Mutating a nanobody against a putative transcriptional regulator from Micromonosporaceae

The target is a putative transcriptional regulator from Micromonosporaceae, possibly one domain of it: MYVSARTDYAVRAMLAITADHPHLVKAAALAAAQDIPLSFLQGILLDLRRAGLLHSHRGVDGGYSLARPAEDITIGDVVRAVGGALTTVRGLPTTTTTYHGVATGLKDVWLDVEQAIENVVDHRTLAEITVSQIPTI

The starting nanobody, numbered sequentially along its chain like the target: QVQLQESGGGLVQPGGSLRLSCAASGFFSDIRKNRWYRQAPGEEREFVAFILASDGYTNYADSVKGRFTISRDNGKNTLYLQMNSLKPEDTAVYFCVAVTRSNEQSWGQGTQVTVSS

The predicted pose of the binder on its target:
């Protein structure tokens, strides 16, 4: 699995928004806090909203909030929202690859790698990751 | 597209049990995650539970932990929600949701659960 800058930024954005819940988070503040170029972050936030992970709120007091509870959002959900498949082979989803001759068993190797990644990223919710970062009073 | 149909809702007394079913049709092997949500009158939809198709890993909302069990029968492409120790606060329309490997979501039409004496 290659974690692109876009994927890394998307996960960090979701964690920051989770940590500030229920307060709205402005894109500019998030970009400054996470050292992410604002125009690049705005594209990421759009993808996250279209995937149903964020609500956007317009106006001076606007910003972003979670569209689903942090307990329902895994790292894998965020990665898929901005990157599509968790693993790719020659730019295609692993499930769509085909092999011939002596290589026919190779698809199962790549599927096993994808399963191992799912067992990590789909078992980790945003709520679990941010619990120790949320101040207690 | 995946089509979902819930069943098993109804009227039950406090402390009772119900088992909801959600039959999936269409591209069954493409489902990676199943969820239950619920919506009480005048309220927003509330997360109940999810289950992963890959390994059966589950997660629950705190309000239902220990009382509700999500499960999946891969042979029948059917999702279940076993609801025990039901409370009046559990009264809602219950929706099943399927999430595909391409990250598309499909929602069922919902089934009414009413917990009252």

All structures and changes in binding described here are computational predictions, with no laboratory measurement behind them.

The first mutant, L52->I in the nanobody's CDR2, has higher predicted affinity than the starting design. Isoleucine rests against target D122 just as leucine does, so the local contact does not explain the gain. New hydrogen bonds appear elsewhere, from binder S54 to target E118 and from binder N103 to the backbone of target R80, suggesting that the branched side chain seats the loops a little differently. This mutant becomes the parent sequence, the best so far and the basis for further mutations and comparisons.

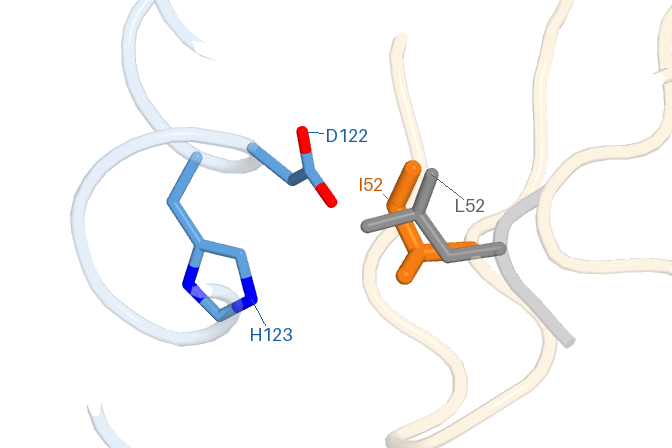
L52->I beside target D122 and H123, with the old side chain in gray, the new one in orange and target residues in blue. Throughout, dashed lines are the polar contacts of just the one model drawn; only those that persist from model to model count as bonds in the text.

With D55->F, also in CDR2, predicted affinity is much lower. Aspartate hydrogen-bonds to H123 on a target helix, whereas phenylalanine is bulky and has no polar group to offer. The mutant cannot be placed reliably on the target, so its contacts are unknown, but the lost bond is a plausible cause.

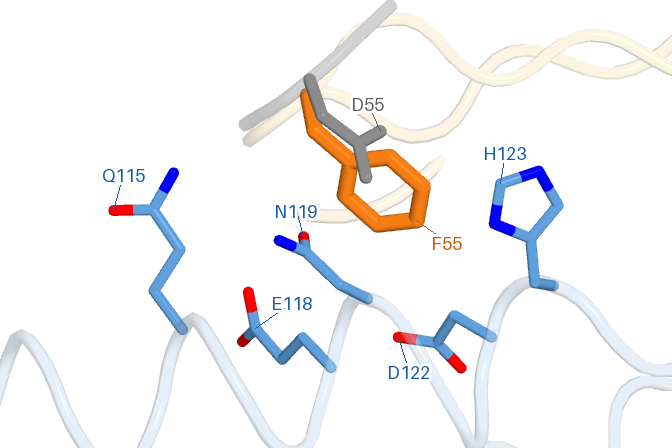
D55->F with target Q115, E118, N119, D122 and H123.

R32->L/S54->D/R101->Q changes a residue in each CDR and lowers predicted affinity sharply, leaving no dependable model of the complex. In the parent sequence, R32 forms a salt bridge with target D77 and lies against the like-charged target R80, S54 hydrogen-bonds to target Q115 and E118, and R101 only grazes target T95. The mutations remove positive charge facing an acidic surface and could put a carboxylate beside E118. Either might hurt, but their effects cannot be separated.

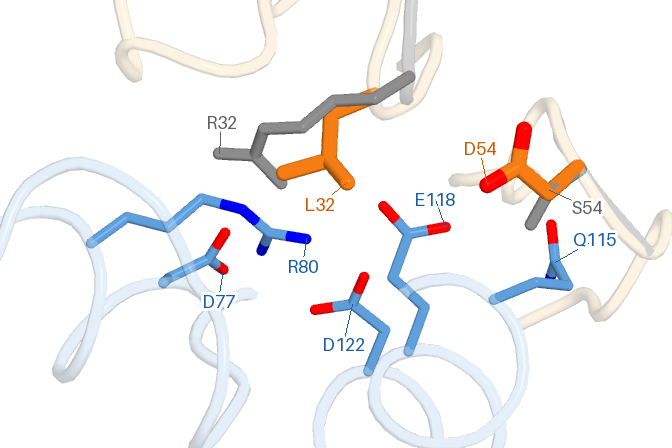
R32->L and S54->D laid onto the parent sequence's pose, with target D77, R80, Q115, E118 and D122.

K33->T in CDR1 gives much lower predicted affinity. Although it sits near the target's positive R68, the lysine forms salt bridges with target D72 and D77 and hydrogen-bonds to the D72 backbone. Threonine is short and neutral, and no convincing binding mode emerges with it. These aspartates probably need a positive partner long enough to reach them.

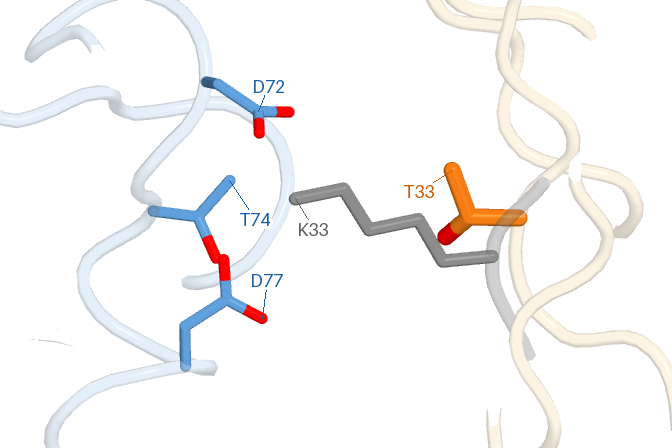
K33->T with target D72, T74 and D77.

Predicted affinity is far lower for F50->I in CDR2. The phenylalanine ring lies across the target's loop residues D72, T74 and T125, and the mutant's placement is uncertain without it. Isoleucine is also hydrophobic, so hydrophobicity alone seems insufficient. A broad, flat ring may cover this patch in a way that a branched chain cannot.

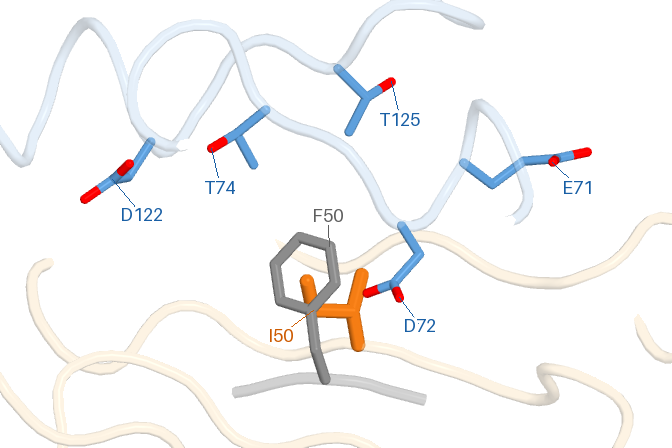
F50->I with target E71, D72, T74, D122 and T125.

Y57->V, further along CDR2, brings a large drop in predicted affinity and no trustworthy complex. Tyrosine holds target H123 both by lying against it and by hydrogen-bonding to its backbone. Valine has neither the ring nor the hydroxyl, so it probably cannot reproduce that grip.

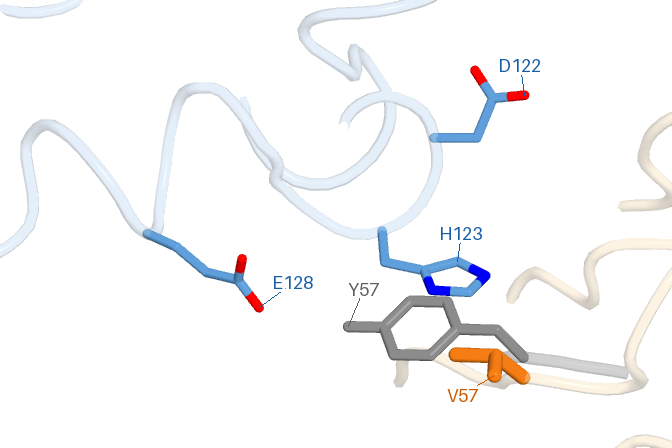
Y57->V with target D122, H123 and E128.

For F50->R, predicted affinity is much lower. Arginine might look like a natural partner for target D72, but no reliable arrangement is found to replace the ring's contacts with D72, T74 and T125. Together with the isoleucine result, this suggests that position 50 supplies shape, which a flexible charged chain does not provide.

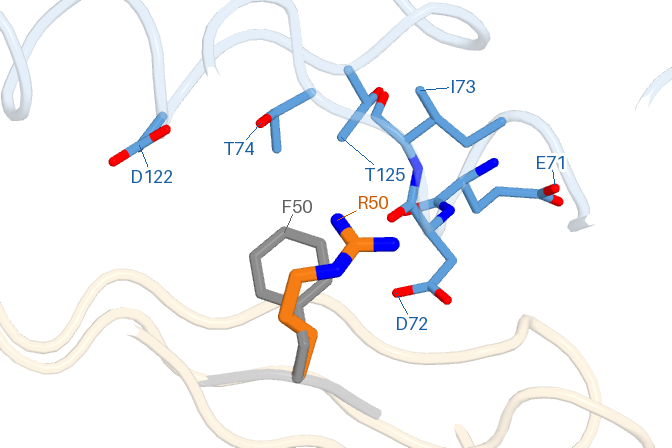
F50->R laid onto the parent sequence's pose, with target E71, D72, I73, T74, D122 and T125.

Y57->R also lowers predicted affinity greatly, and the nanobody's position becomes uncertain. Arginine is long and can donate hydrogen bonds, yet it apparently cannot stand in for tyrosine at target H123. The likely advantage of tyrosine is that it presents a contact surface and a hydrogen-bonding group in one rigid unit.

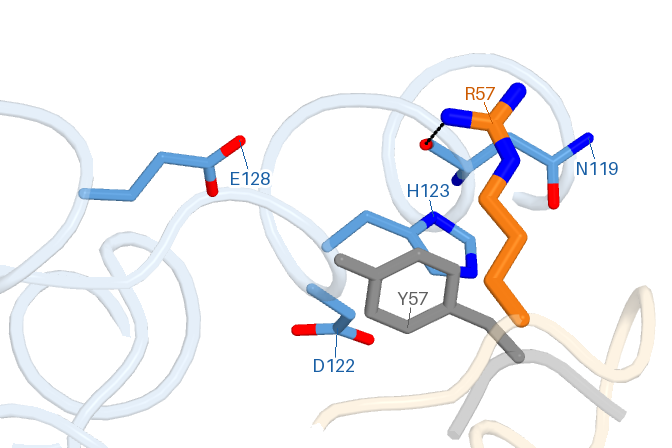
Y57->R with target N119, D122, H123 and E128.

The mutant I52->T has far lower predicted affinity, with no well-defined complex. Threonine keeps isoleucine's branching next to the backbone but is smaller and polar. Since both leucine and isoleucine rest against target D122, the position seems to need nonpolar bulk. A charged residue such as D122 still has carbon atoms for a hydrophobic neighbor to touch.

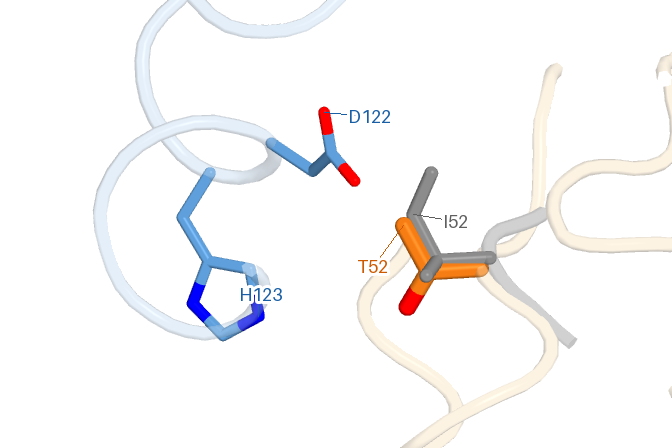
I52->T with target D122 and H123.

Combining K33->N/R35->K/Y57->G makes predicted affinity much lower and leaves the binding mode unresolved. The mutant gives up the charge that pairs with target D72 and D77 and the ring that meets target H123. It also shortens CDR1 residue R35, which forms a salt bridge with D72 and touches the like-charged target R68. Positions 33 and 57 have each proved sensitive alone, so this says little about lysine at 35.

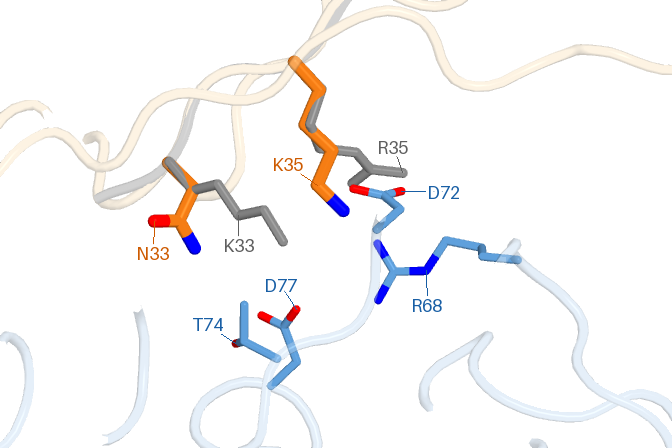
R35->K and K33->N laid onto the parent sequence's pose, with target R68, D72, T74 and D77.

With D55->Y, predicted affinity is much lower, and again the complex cannot be modelled with confidence. Tyrosine has a hydroxyl, but carries it much farther out than the carboxylate with which aspartate bonds to target H123. Both aromatic replacements fare poorly, which could reflect their size, the missing negative charge or both.

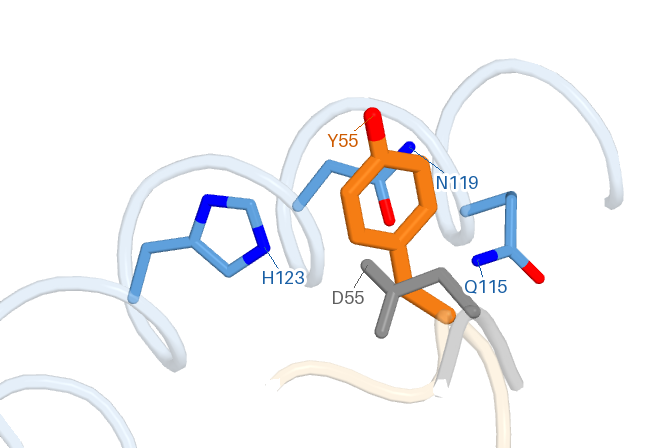
D55->Y with target Q115, N119 and H123.

K33->R/V99->T/R101->K has higher predicted affinity. R33 keeps the salt bridges to target D72 and D77 and remains near target R68, though it lacks lysine's bond to the D72 backbone. In CDR3, position 99 makes no steady target contact with either side chain, and K101 gives up arginine's faint touch on target T95. Elsewhere, binder R32 loses its salt bridge to D77, R35 stops resting against R68, and I52 comes away from target D122. These contacts do not explain the gain, and no single mutation can be credited. All three are carried forward in the new parent sequence.

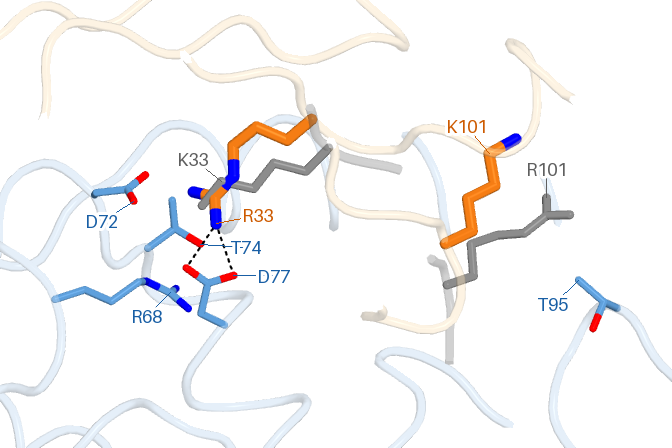
K33->R and R101->K with target R68, D72, T74, D77 and T95.

R33->M lowers predicted affinity by a large margin. Methionine is long but uncharged, and it only brushes target T74 and D122 where arginine paired with D72 and D77. Other binder residues rearrange: R32 forms salt bridges with D77 and D122, R35 gains one with D77, and F50 loses contact with D72. The new ion pairs do not make up the loss, suggesting that the positive charge is needed at position 33 itself.

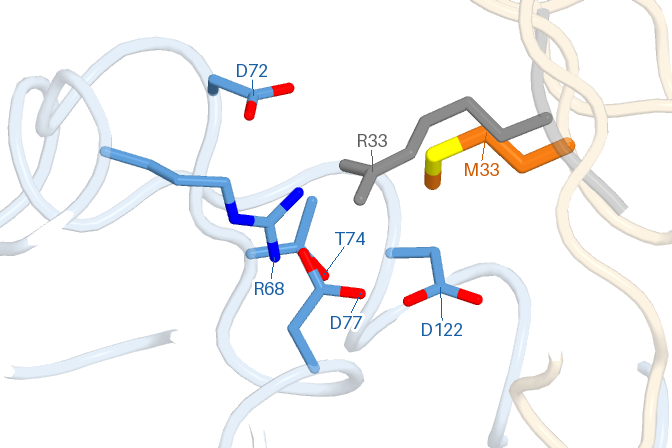
R33->M with target R68, D72, T74, D77 and D122.

R32->Y in CDR1 leaves predicted affinity about the same. Arginine lies against the like-charged target R80, while tyrosine instead touches target D122 and hydrogen-bonds to it and to T74. Binder R33 gains a bond to the target's D72 backbone, but binder K101 now sits against R80, so one unfavorable pairing of charges may simply replace another. Extra hydrogen bonds do not guarantee a better design, and the parent sequence keeps R32.

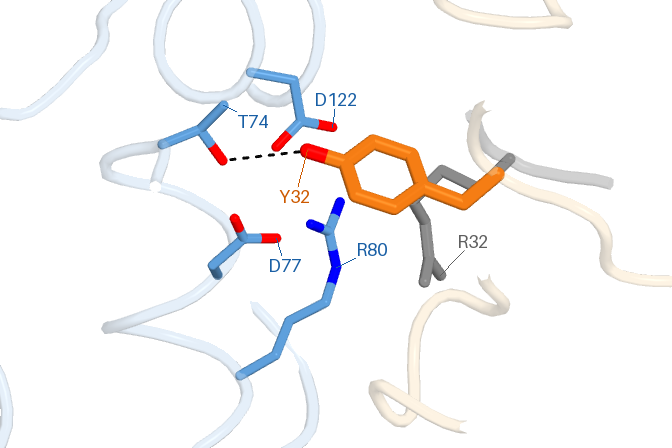
R32->Y with target T74, D77, R80 and D122.

Predicted affinity is lower for R32->N/F50->K/Y57->W, and the nanobody shifts on the target. N32 hydrogen-bonds to target D122 instead of lying against R80. K50 only skims target T125, losing most of the ring's coverage, and W57 still touches target H123 but lacks the backbone hydrogen bond. Binder R33 trades its salt bridge with target D72 for a backbone bond and approaches R80, while framework Y37 no longer lies against D72. Binder D55 gains contact with target N119, and R35 moves away from target R68. The losses fit the earlier results at 50 and 57, though no single mutation can be blamed.

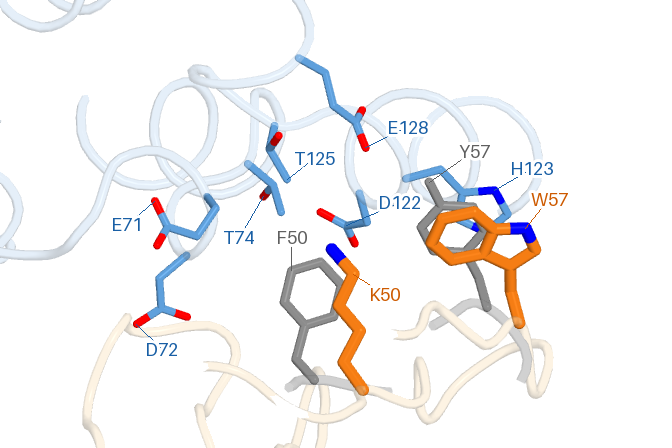
F50->K and Y57->W with target E71, D72, T74, D122, H123, T125 and E128.

Y57->G on its own gives much lower predicted affinity. Without a side chain, the residue hardly reaches target H123, and the hydrogen bond to that residue's backbone is gone. Binder I52 now touches target D122 and H123, and R32 regains its salt bridge with target D77, while R35 lies less closely against target D72. These adjustments apparently cannot replace the tyrosine.

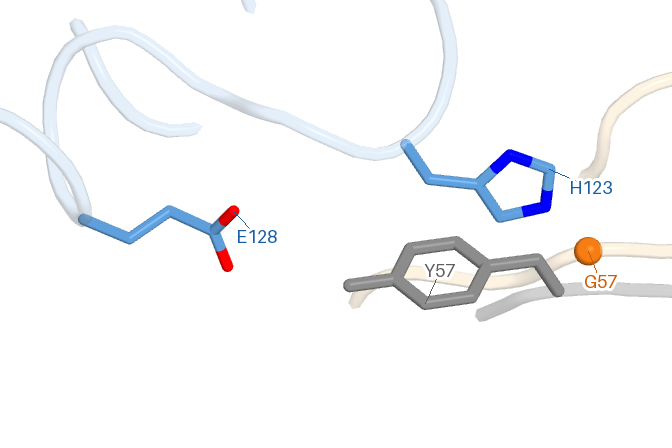
Y57->G with target H123 and E128.

With R35->H in CDR1, predicted affinity is higher. Arginine forms a salt bridge with target D72, but also brings positive charge close to target R68. Histidine, shorter and usually neutral, hydrogen-bonds to D72 without that conflict. Elsewhere, binder R33 gains a bond to the D72 backbone, I52 returns to target D122, and framework D62 is no longer near the like-charged target E71. Less repulsion and a better fit may together outweigh the lost salt bridge, and the mutation is kept.

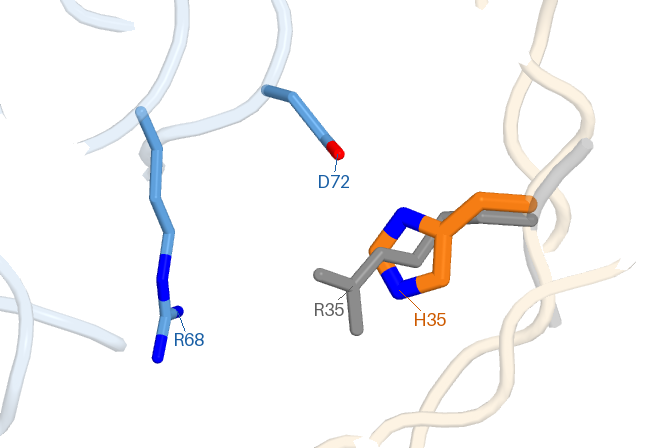
R35->H with target R68 and D72.

This mutant is the best overall, carrying K33->R/R35->H/L52->I/V99->T/R101->K. Its predicted affinity is much higher than the starting design's, and its interface is modelled with confidence.

The final sequence: QVQLQESGGGLVQPGGSLRLSCAASGFFSDIRRNHWYRQAPGEEREFVAFIIASDGYTNYADSVKGRFTISRDNGKNTLYLQMNSLKPEDTAVYFCVATTKSNEQSWGQGTQVTVSS

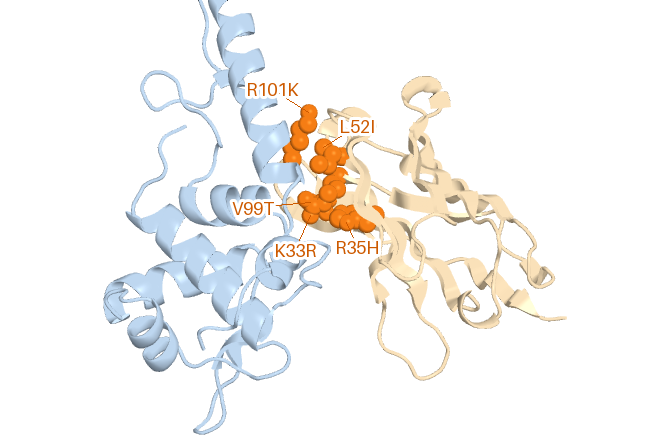
The whole final complex, with the target in pale blue, the binder in pale orange and side chains that differ from the start as orange spheres.

The predictions favor a binder that surrounds the target's D72 loop and grips the helix bearing D122 and H123. On the loop side, they favor lysine or arginine at binder position 33 to pair with D72 and D77, histidine at 35 to bond to D72 without repelling R68, and phenylalanine at 50 to cover D72, T74 and T125. Framework Y37 and F47 lie against the target's P69 to D72 stretch, and binder N59 bonds to the E71 backbone, although none of these was mutated.

On the helix side, they favor a sizeable aliphatic residue at binder position 52, preferably isoleucine, against target D122, with aspartate at 55 and tyrosine at 57 holding target H123. Binder S54 adds a hydrogen bond to target Q115. Position 32 accepts arginine or tyrosine, and CDR3 makes no steady contact in the final model. The changes to avoid, by these predictions, are removing the charge at 33, replacing the ring at 50 or the tyrosine at 57, putting a small polar residue at 52, and putting a bulky aromatic one at 55.